# Mutating an antibody Fv against an NlpC/P60 domain

The target was an NlpC/P60 domain-containing protein from Micromonosporaceae.

Target sequence: MPADPPTAAQVLGVARRLHDVVYVWGGVSTYGIDCSGLVHLAWRRFGVRLPRDADDQARATTPLALGEERPGDLYFFARPGRGVHHIGFVSAYPGARRQMLHACYTRRRVIDEPLAGDRADTLVAVHRVSDGRVSALGAD

Starting Fv, with each chain numbered sequentially: VH: EVQLVESGGGLVQPGGSLRLSCAASEITISDDNMRWVRQAPGKGLEWVSDIYKVGATHYADSVKGRFSISRDNSKNTMYLQMSDLRAEDTAVYYCARASGSKDVGASVWGQGTTVTVSS VL: DIQMTQSPASLSASVGDRVTISCQASQDIDEALNWYQHKPGRAPKLLIFDASKLHTGVPSRFSGSGSGTHFTLTISSLQPEDIATYYCLQDYSYPLTFGGGTKVEIK

Modelled complex:
Amino acid sequence: MPADPPTAAQVLGVARRLHDVVYVWGGVSTYGIDCSGLVHLAWRRFGVRLPRDADDQARATTPLALGEERPGDLYFFARPGRGVHHIGFVSAYPGARRQMLHACYTRRRVIDEPLAGDRADTLVAVHRVSDGRVSALGAD
Amino acid sequence: EVQLVESGGGLVQPGGSLRLSCAASEITISDDNMRWVRQAPGKGLEWVSDIYKVGATHYADSVKGRFSISRDNSKNTMYLQMSDLRAEDTAVYYCARASGSKDVGASVWGQGTTVTVSS
Amino acid sequence: DIQMTQSPASLSASVGDRVTISCQASQDIDEALNWYQHKPGRAPKLLIFDASKLHTGVPSRFSGSGSGTHFTLTISSLQPEDIATYYCLQDYSYPLTFGGGTKVEIK
Repeated sequence: MPADPPTAAQVLGVARRLHDVVYVWGGVSTYGIDCSGLVHLAWRRFGVRLPRDADDQARATTPLALGEERPGDLYFFARPGRGVHHIGFVSAYPGARRQMLHACYTRRRVIDEPLAGDRADTLVAVHRVSDGRVSALGAD
Repeated sequence: EVQLVESGGGLVQPGGSLRLSCAASEITISDDNMRWVRQAPGKGLEWVSDIYKVGATHYADSVKGRFSISRDNSKNTMYLQMSDLRAEDTAVYYCARASGSKDVGASVWGQGTTVTVSS
Repeated sequence: DIQMTQSPASLSASVGDRVTISCQASQDIDEALNWYQHKPGRAPKLLIFDASKLHTGVPSRFSGSGSGTHFTLTISSLQPEDIATYYCLQDYSYPLTFGGGTKVEIK
């Protein structure tokens, strides 16, 4: 039997410790990290190996109805009908404003911030990493 | 050659239901994001619904709660289930491949199927 | 919702003329604007995506430009087969919205 999967709260806790890590395209380390790298690294710390890029992470995780997300779930951003171009952690229960912990190219670092403007307008999906295990698409 | 073929249109009374089909050949619908667009008589094009390859769905406000987009991968077919139909839903309905993660927008379209909602 | 205002609603031009169609977005949509050609009884056809990129197989007389809120489609030398209605479409955010269309005819 594999070990029990981590809780979403535990994974989000690891991701929060990466706050202020600099944004680096293709980065997956504490020296530099990008949006899907943050998600990949946080889950990897618990032995869960998600795919490296955001579109494959969307494919490997379970879609939820918008509004059913919980802290530790994943927000996905895309232009309508286009591929996913950004991902981040749900960092608070949805209320008047959604909150996301993500590696942000514009802010040049990992940051926890409300969804506003373009991010609110391009949110296309919310997913959950089911049982803490992920499909072989991203596995080495 | 790549084709999308719509079917299932027809005449229906207000409040009625209809299911449109979009059968694909030489592409695999499950690999793509898919779209419905409609055109009412004398009007322009109007977006109706998208379905992502990962299952997420989106709808125009005018159809939310009444229309449901889905796909059956074993039949390589996308559906639009329409309920509580209204006169303003009268249109030619087109299905389109909305494209995948690196794509250029909807470049493959069907020829359309006509829905008429009339007493 | 993002409103797309397209002008003119119709135009008439001679073969060989330069034709320009404009599309105005109610908010900044960056370059997330596409142009479609639609002929009666036919499927819509993608001409230009992401404001200025020519779709494969589309004649080079078609070009697009713009960013932010103002966009244009240009036909450098109108041909008889270009008789159609042209639509802009924003794919910046849901819901997707089309312009009202521009009907192009030959004099």

All structures and outcomes here are computed predictions, unverified by experiment.

## Trial 1

Heavy Asn33 to Arg was paired with heavy Ala98 to Ser. Both original residues touched target Gly81, the asparagine hydrogen-bonding to its backbone. The pair was predicted to underperform the starting template and was dropped. No reliable pose emerged, perhaps because arginine crowded this close approach.

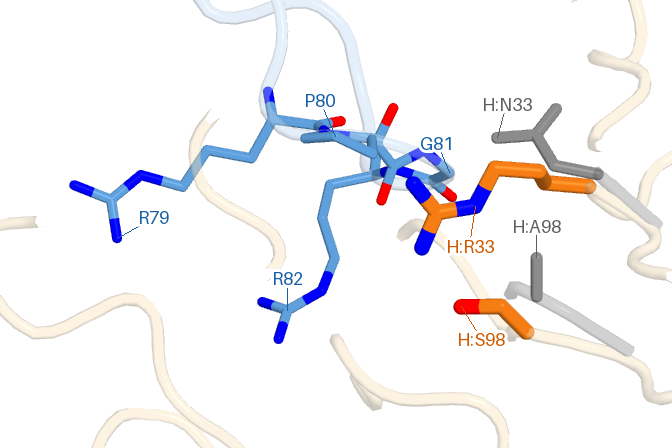
Heavy Asn33 to Arg and Ala98 to Ser overlaid on the earlier pose by target Gly81, with old side chains gray, new ones orange and target residues blue. These views use one predicted model apiece and draw its polar contacts as dashes; a bond that most other predictions lack is treated as absent in the text.

## Trial 2

Light Asp50 to Thr, Tyr92 to Ser and Ser93 to Trp changed residues that respectively salt-bridged target Arg82, hydrogen-bonded to Asp118 and touched Asp121. The variant was modelled as a compromised binder and discarded. Its placement was uncertain, though sacrificing two polar interactions may have hurt.

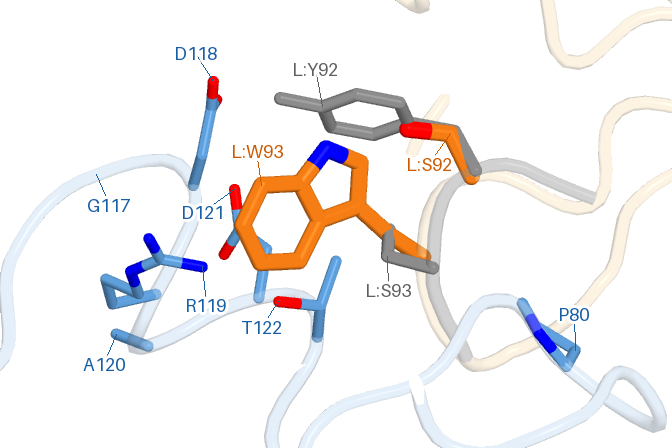
Light Ser93 to Trp and Tyr92 to Ser overlaid on the earlier pose, near target Asp118 and Asp121.

## Trial 3

Light Ala32 to Tyr and Ser93 to Tyr enlarged residues touching target Arg79 and Asp121, respectively. The predictions favored complex formation, and this became the template. Light Tyr32 lay against target Arg79 and Arg82, while light Tyr93 hydrogen-bonded to target Asp118 and covered Asp121 and Thr122. The added packing probably outweighed two hydrogen bonds lost elsewhere.

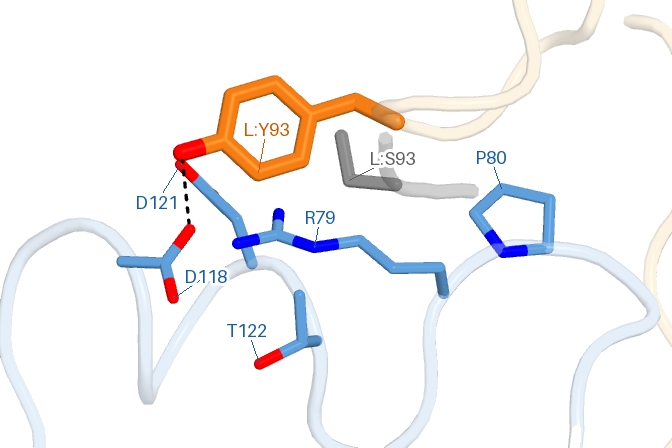
Light Ser93 to Tyr beside target Asp118, Asp121 and Thr122.

## Trial 4

Heavy Val54 to Ile came with heavy Gly100 to Pro. The valine rested on target Ala58 and His127, and the glycine grazed Gly81 through Gly83. The pair was predicted to outperform the template and was kept. Isoleucine retained the Ala58 contact, while proline met target Arg82 and may have stiffened heavy CDR3.

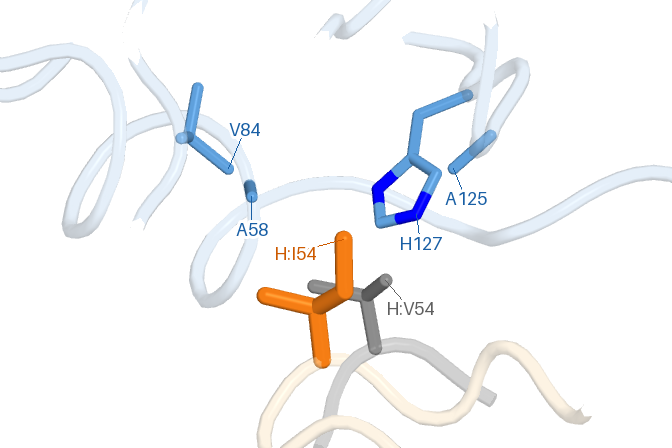
Heavy Val54 to Ile near target Ala58, Val84 and His127.

## Trial 5

The mutations were heavy Pro100 to Phe, light Glu31 to Asp and light Tyr93 to Ser. The proline touched target Arg82, the glutamate had no stable partner, and the tyrosine engaged Asp118, Asp121 and Thr122. The variant was modelled as a severely compromised binder and rejected. No dependable pose remained to explain it, although it undid changes from both earlier gains.

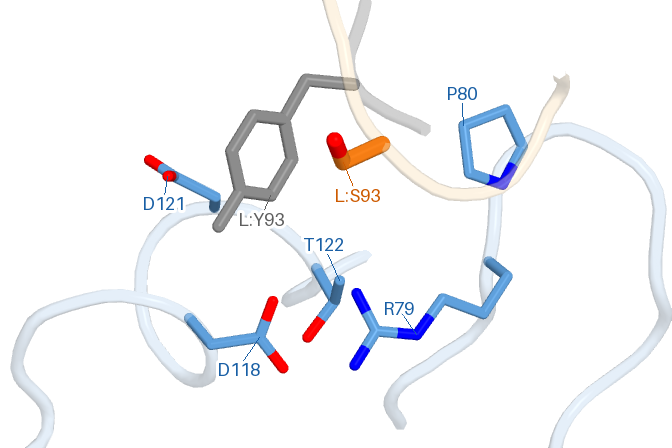
Light Tyr93 to Ser near target Asp118, Asp121 and Thr122.

## Trial 6

Heavy Tyr52, light Tyr32 and light Tyr92 each went to Phe. The first hydrogen-bonded to the backbone of target Arg79 and Gly81, and the other two lay against Arg79. Predicted complex formation was essentially unaffected, so the template stayed. Heavy Phe52 lost those bonds but packed against target Ala78, Gly81 and Val124, and both light residues kept their contacts. The rings apparently mattered more than the hydroxyls.

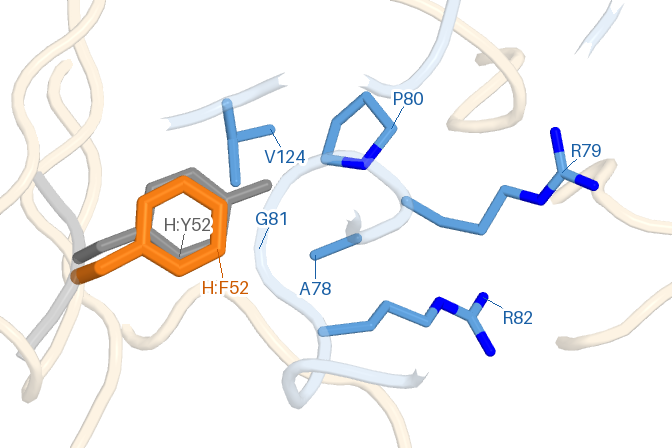
Heavy Tyr52 to Phe among target Ala78, Arg79, Gly81 and Val124.

## Trial 7

Heavy Arg35 to Lys and Asp50 to Val altered two residues that only brushed target Pro80 and Gly81. The pair was expected to underperform the template and was dropped. Lysine made no lasting contact, and valine grazed Gly81. These small differences hardly explained the decline, but the original opposite charges may have supported each other within the binder.

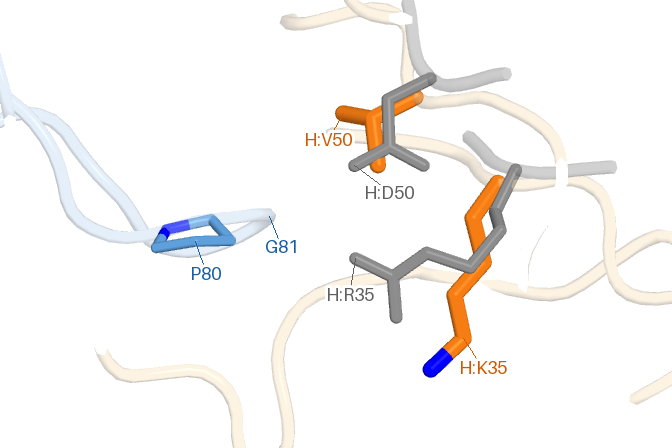
Heavy Asp50 to Val and Arg35 to Lys near target Pro80 and Gly81.

## Trial 8

Heavy Ser99 to Asp accompanied light Leu96 to Val. The serine skimmed target Gly81 and Arg82, and the leucine sat against Pro80. The variant was modelled as an improved binder and became the template. Valine preserved the Pro80 contact, while aspartate settled against Arg82, plausibly helped by its complementary charge.

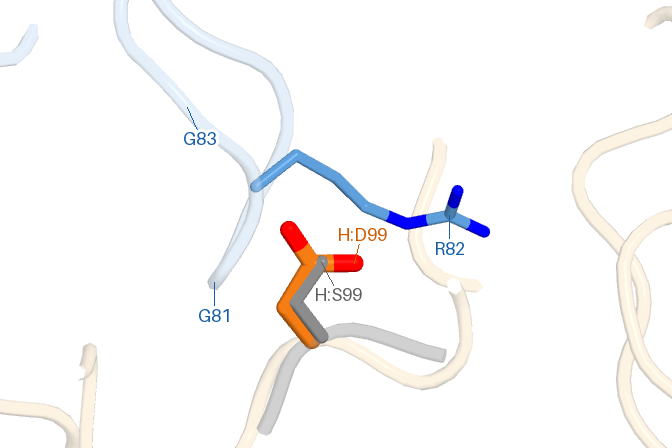
Heavy Ser99 to Asp beside target Arg82.

## Trial 9

Heavy Ser30 to Asp, heavy Ile54 to Phe and light Asp91 to Leu came together. The serine had no regular contact, the isoleucine touched target Ala58 and Val84, and the aspartate salt-bridged Arg82. The model favored complex formation, and all three were kept.

Heavy Asp30 formed a salt bridge and a backbone hydrogen bond with target Arg59, and heavy Phe54 spanned target Ala58, Arg59, Val84 and His127. Light Leu91 gave up its salt bridge, but heavy Asp99 gained one to target Arg82. Fuller coverage of the Arg59 helix likely contributed.

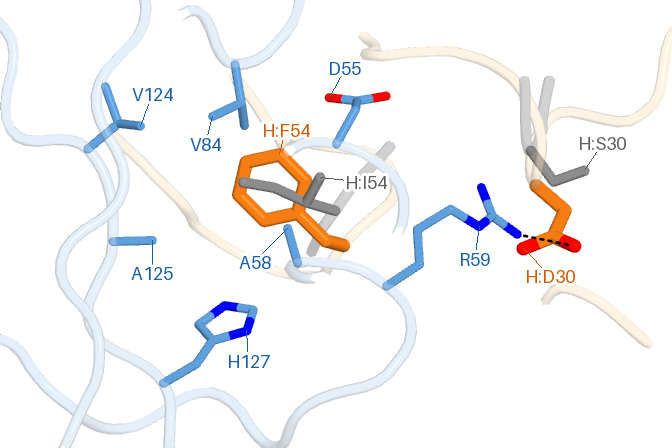
Heavy Ile54 to Phe and Ser30 to Asp around target Ala58, Arg59, Val84 and His127.

## Trial 10

Heavy Arg35 to Val was combined with heavy His58 to Ile. The arginine skirted target Pro80 and Gly81, while the histidine packed against Val124 and hydrogen-bonded to its backbone. The pair was predicted to fall short of the template and was dropped. Valine had no steady partner, and isoleucine, whose side chain cannot hydrogen-bond, scarcely reached Val124. Bonds from heavy Asn33 and Tyr52 to target Gly81 also disappeared, suggesting a looser hold on that loop.

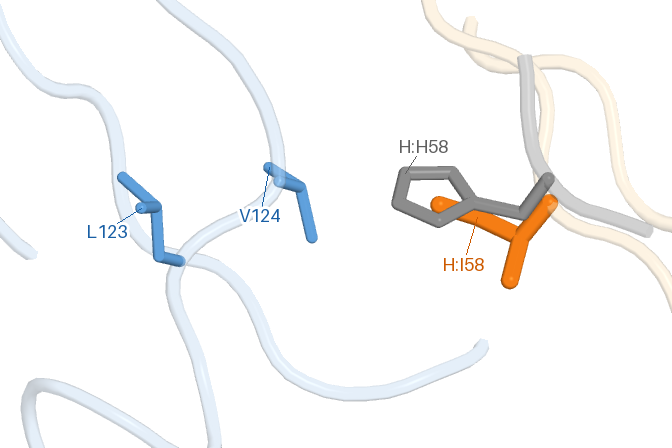
Heavy His58 to Ile beside target Leu123 and Val124.

## Trial 11

Heavy Asp50 to Asn joined light Tyr94 to Leu. The aspartate was marginal to the interface, whereas the tyrosine touched target Pro80 and Val124 and hydrogen-bonded to the Gly81 backbone. The variant was modelled as a much poorer binder and rejected. It had no trustworthy pose. Losing the tyrosine's bridging role was a plausible cause, though neutralizing the aspartate could also have mattered.

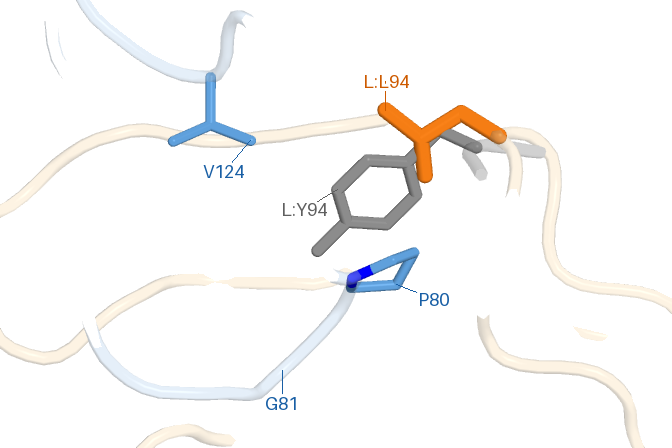
Light Tyr94 to Leu overlaid on the earlier pose, near target Pro80, Gly81 and Val124.

## Trial 12

Heavy Lys53 to Tyr and light Tyr92 to Gln replaced a salt bridge partner of target Asp55 and a ring against Arg79, respectively. Predicted complex formation hardly changed, and the template stayed. The new tyrosine hydrogen-bonded to Asp55 and lay along Arg59, while glutamine hydrogen-bonded to Arg79. These contacts seemed to offset those lost.

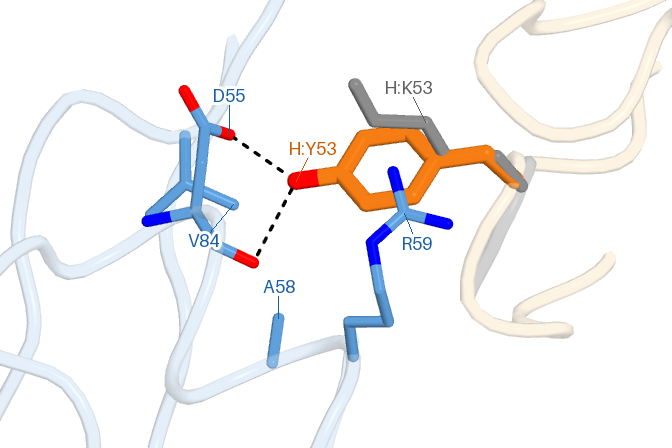
Heavy Lys53 to Tyr beside target Asp55 and Arg59.

## Trial 13

Heavy Asp50 to Glu came with heavy Phe54 to Val. The aspartate grazed target Pro80 and Gly81, and the phenylalanine covered Ala58, Arg59, Val84 and His127. The pair was predicted to underperform the template badly and was discarded. Glutamate remained peripheral, while valine left the patch and only brushed target Pro63. Valine had reached that patch in the starting design, so the longer glutamate may have helped shift the pose.

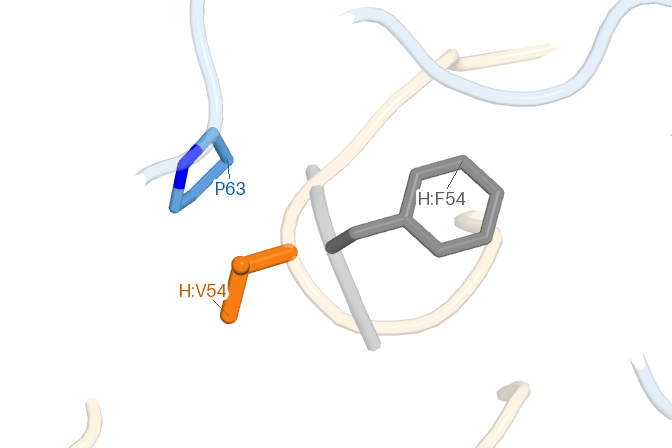
Heavy Phe54 to Val near target Pro63, with the old binder overlaid on the new pose.

## Trial 14

Heavy Arg35 to Tyr and light Leu91 to Ile changed two residues at the fringe of target Pro80. The variant was modelled as a far weaker binder and rejected. Tyrosine hydrogen-bonded to the target Gly81 backbone and isoleucine touched Arg82, but light Tyr94 lost target Gly81 and Val124, and heavy Asp103 took over the Arg82 salt bridge from heavy Asp99. The new contacts apparently displaced more useful ones.

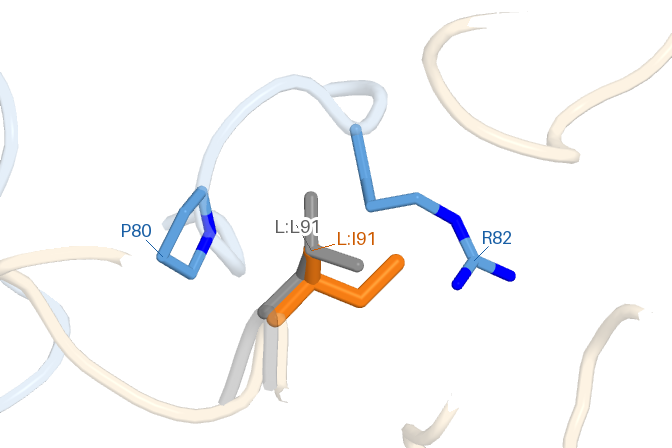
Light Leu91 to Ile near target Pro80 and Arg82.

## Trial 15

Heavy Tyr52 to Asn was paired with light Leu91 to Asp. The tyrosine engaged target Ala78, Arg79, Gly81 and Val124, while the leucine made only glancing contacts. The predictions disfavored complex formation, so the template stayed. Aspartate regained its salt bridge to target Arg82, but asparagine merely skimmed Val124, and several Arg59 contacts vanished. Since phenylalanine had been tolerated at heavy 52, the missing ring was a likely cause.

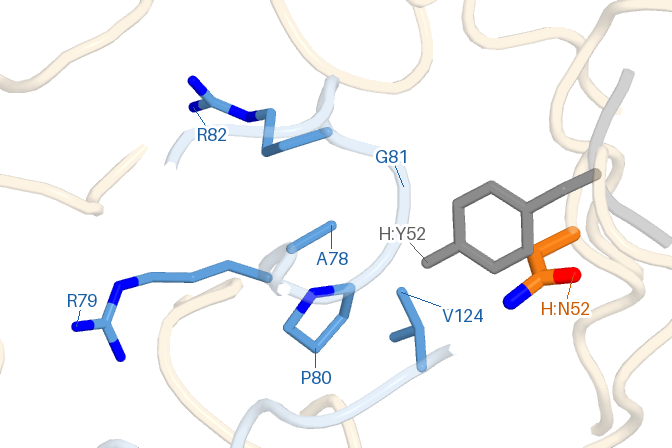
Heavy Tyr52 to Asn near target Ala78, Arg79, Gly81 and Val124.

## Trial 16

Heavy Asp30 to Gln and Asp99 to Trp changed the residues salt-bridging target Arg59 and Arg82, respectively. The pair was predicted to roughly match the template and was not adopted. Glutamine kept the backbone hydrogen bond to Arg59, and tryptophan rested against Arg82, as did light Tyr32. Packing apparently compensated for the lost charges.

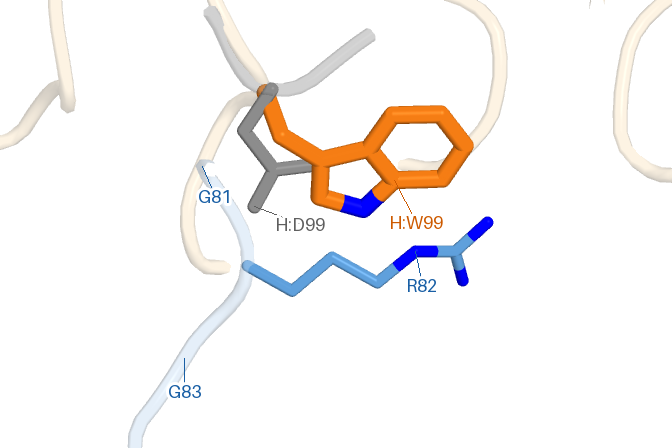
Heavy Asp99 to Trp beside target Arg82.

## What the predictions favor

The best design came from trial 9 and was predicted to bind far better than the start, with a confidently modelled interface. It carried heavy Asp30, Phe54, Asp99 and Pro100, and light Tyr32, Leu91, Tyr93 and Val96.

Final sequence: VH: EVQLVESGGGLVQPGGSLRLSCAASEITIDDDNMRWVRQAPGKGLEWVSDIYKFGATHYADSVKGRFSISRDNSKNTMYLQMSDLRAEDTAVYYCARADPSKDVGASVWGQGTTVTVSS VL: DIQMTQSPASLSASVGDRVTISCQASQDIDEYLNWYQHKPGRAPKLLIFDASKLHTGVPSRFSGSGSGTHFTLTISSLQPEDIATYYCLQLYYYPVTFGGGTKVEIK

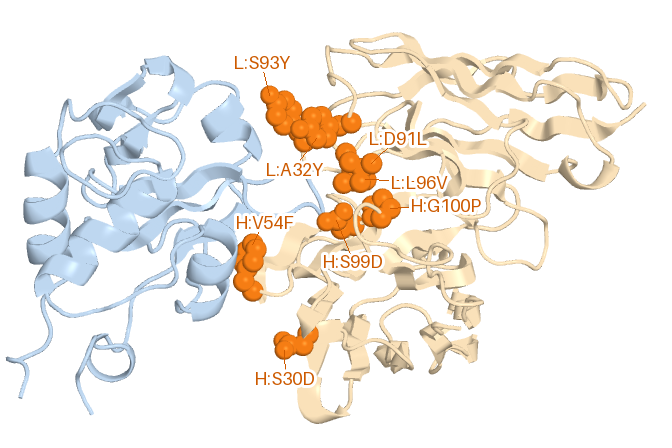
The final complex, with the target pale blue, the binder pale orange and side chains changed from the start as orange spheres.

The predictions favored enclosing the target's Arg79 to Arg82 loop with aromatic rings at heavy 52, light 32 and light 94, with heavy Asn33 bonding to its backbone and light Asp50 pairing with target Arg82. Around that center, they favored heavy Phe54 on the target's Ala58 and Val84 patch, heavy His58 at target Val124, and light Tyr93 by target Asp118. Heavy 30, 53 and 99 and light 92 tolerated alternatives that preserved hydrogen bonding or packing, so several salt bridges looked replaceable.

The changes to avoid were shrinking heavy 52 or 54 or light 93 or 94, and disturbing heavy Asn33, Arg35, Asp50 or His58. Every variant altering heavy Arg35 or Asp50 fared worse in the model despite their faint contacts. Because mutations always came in groups, these preferences for single positions remain inferences.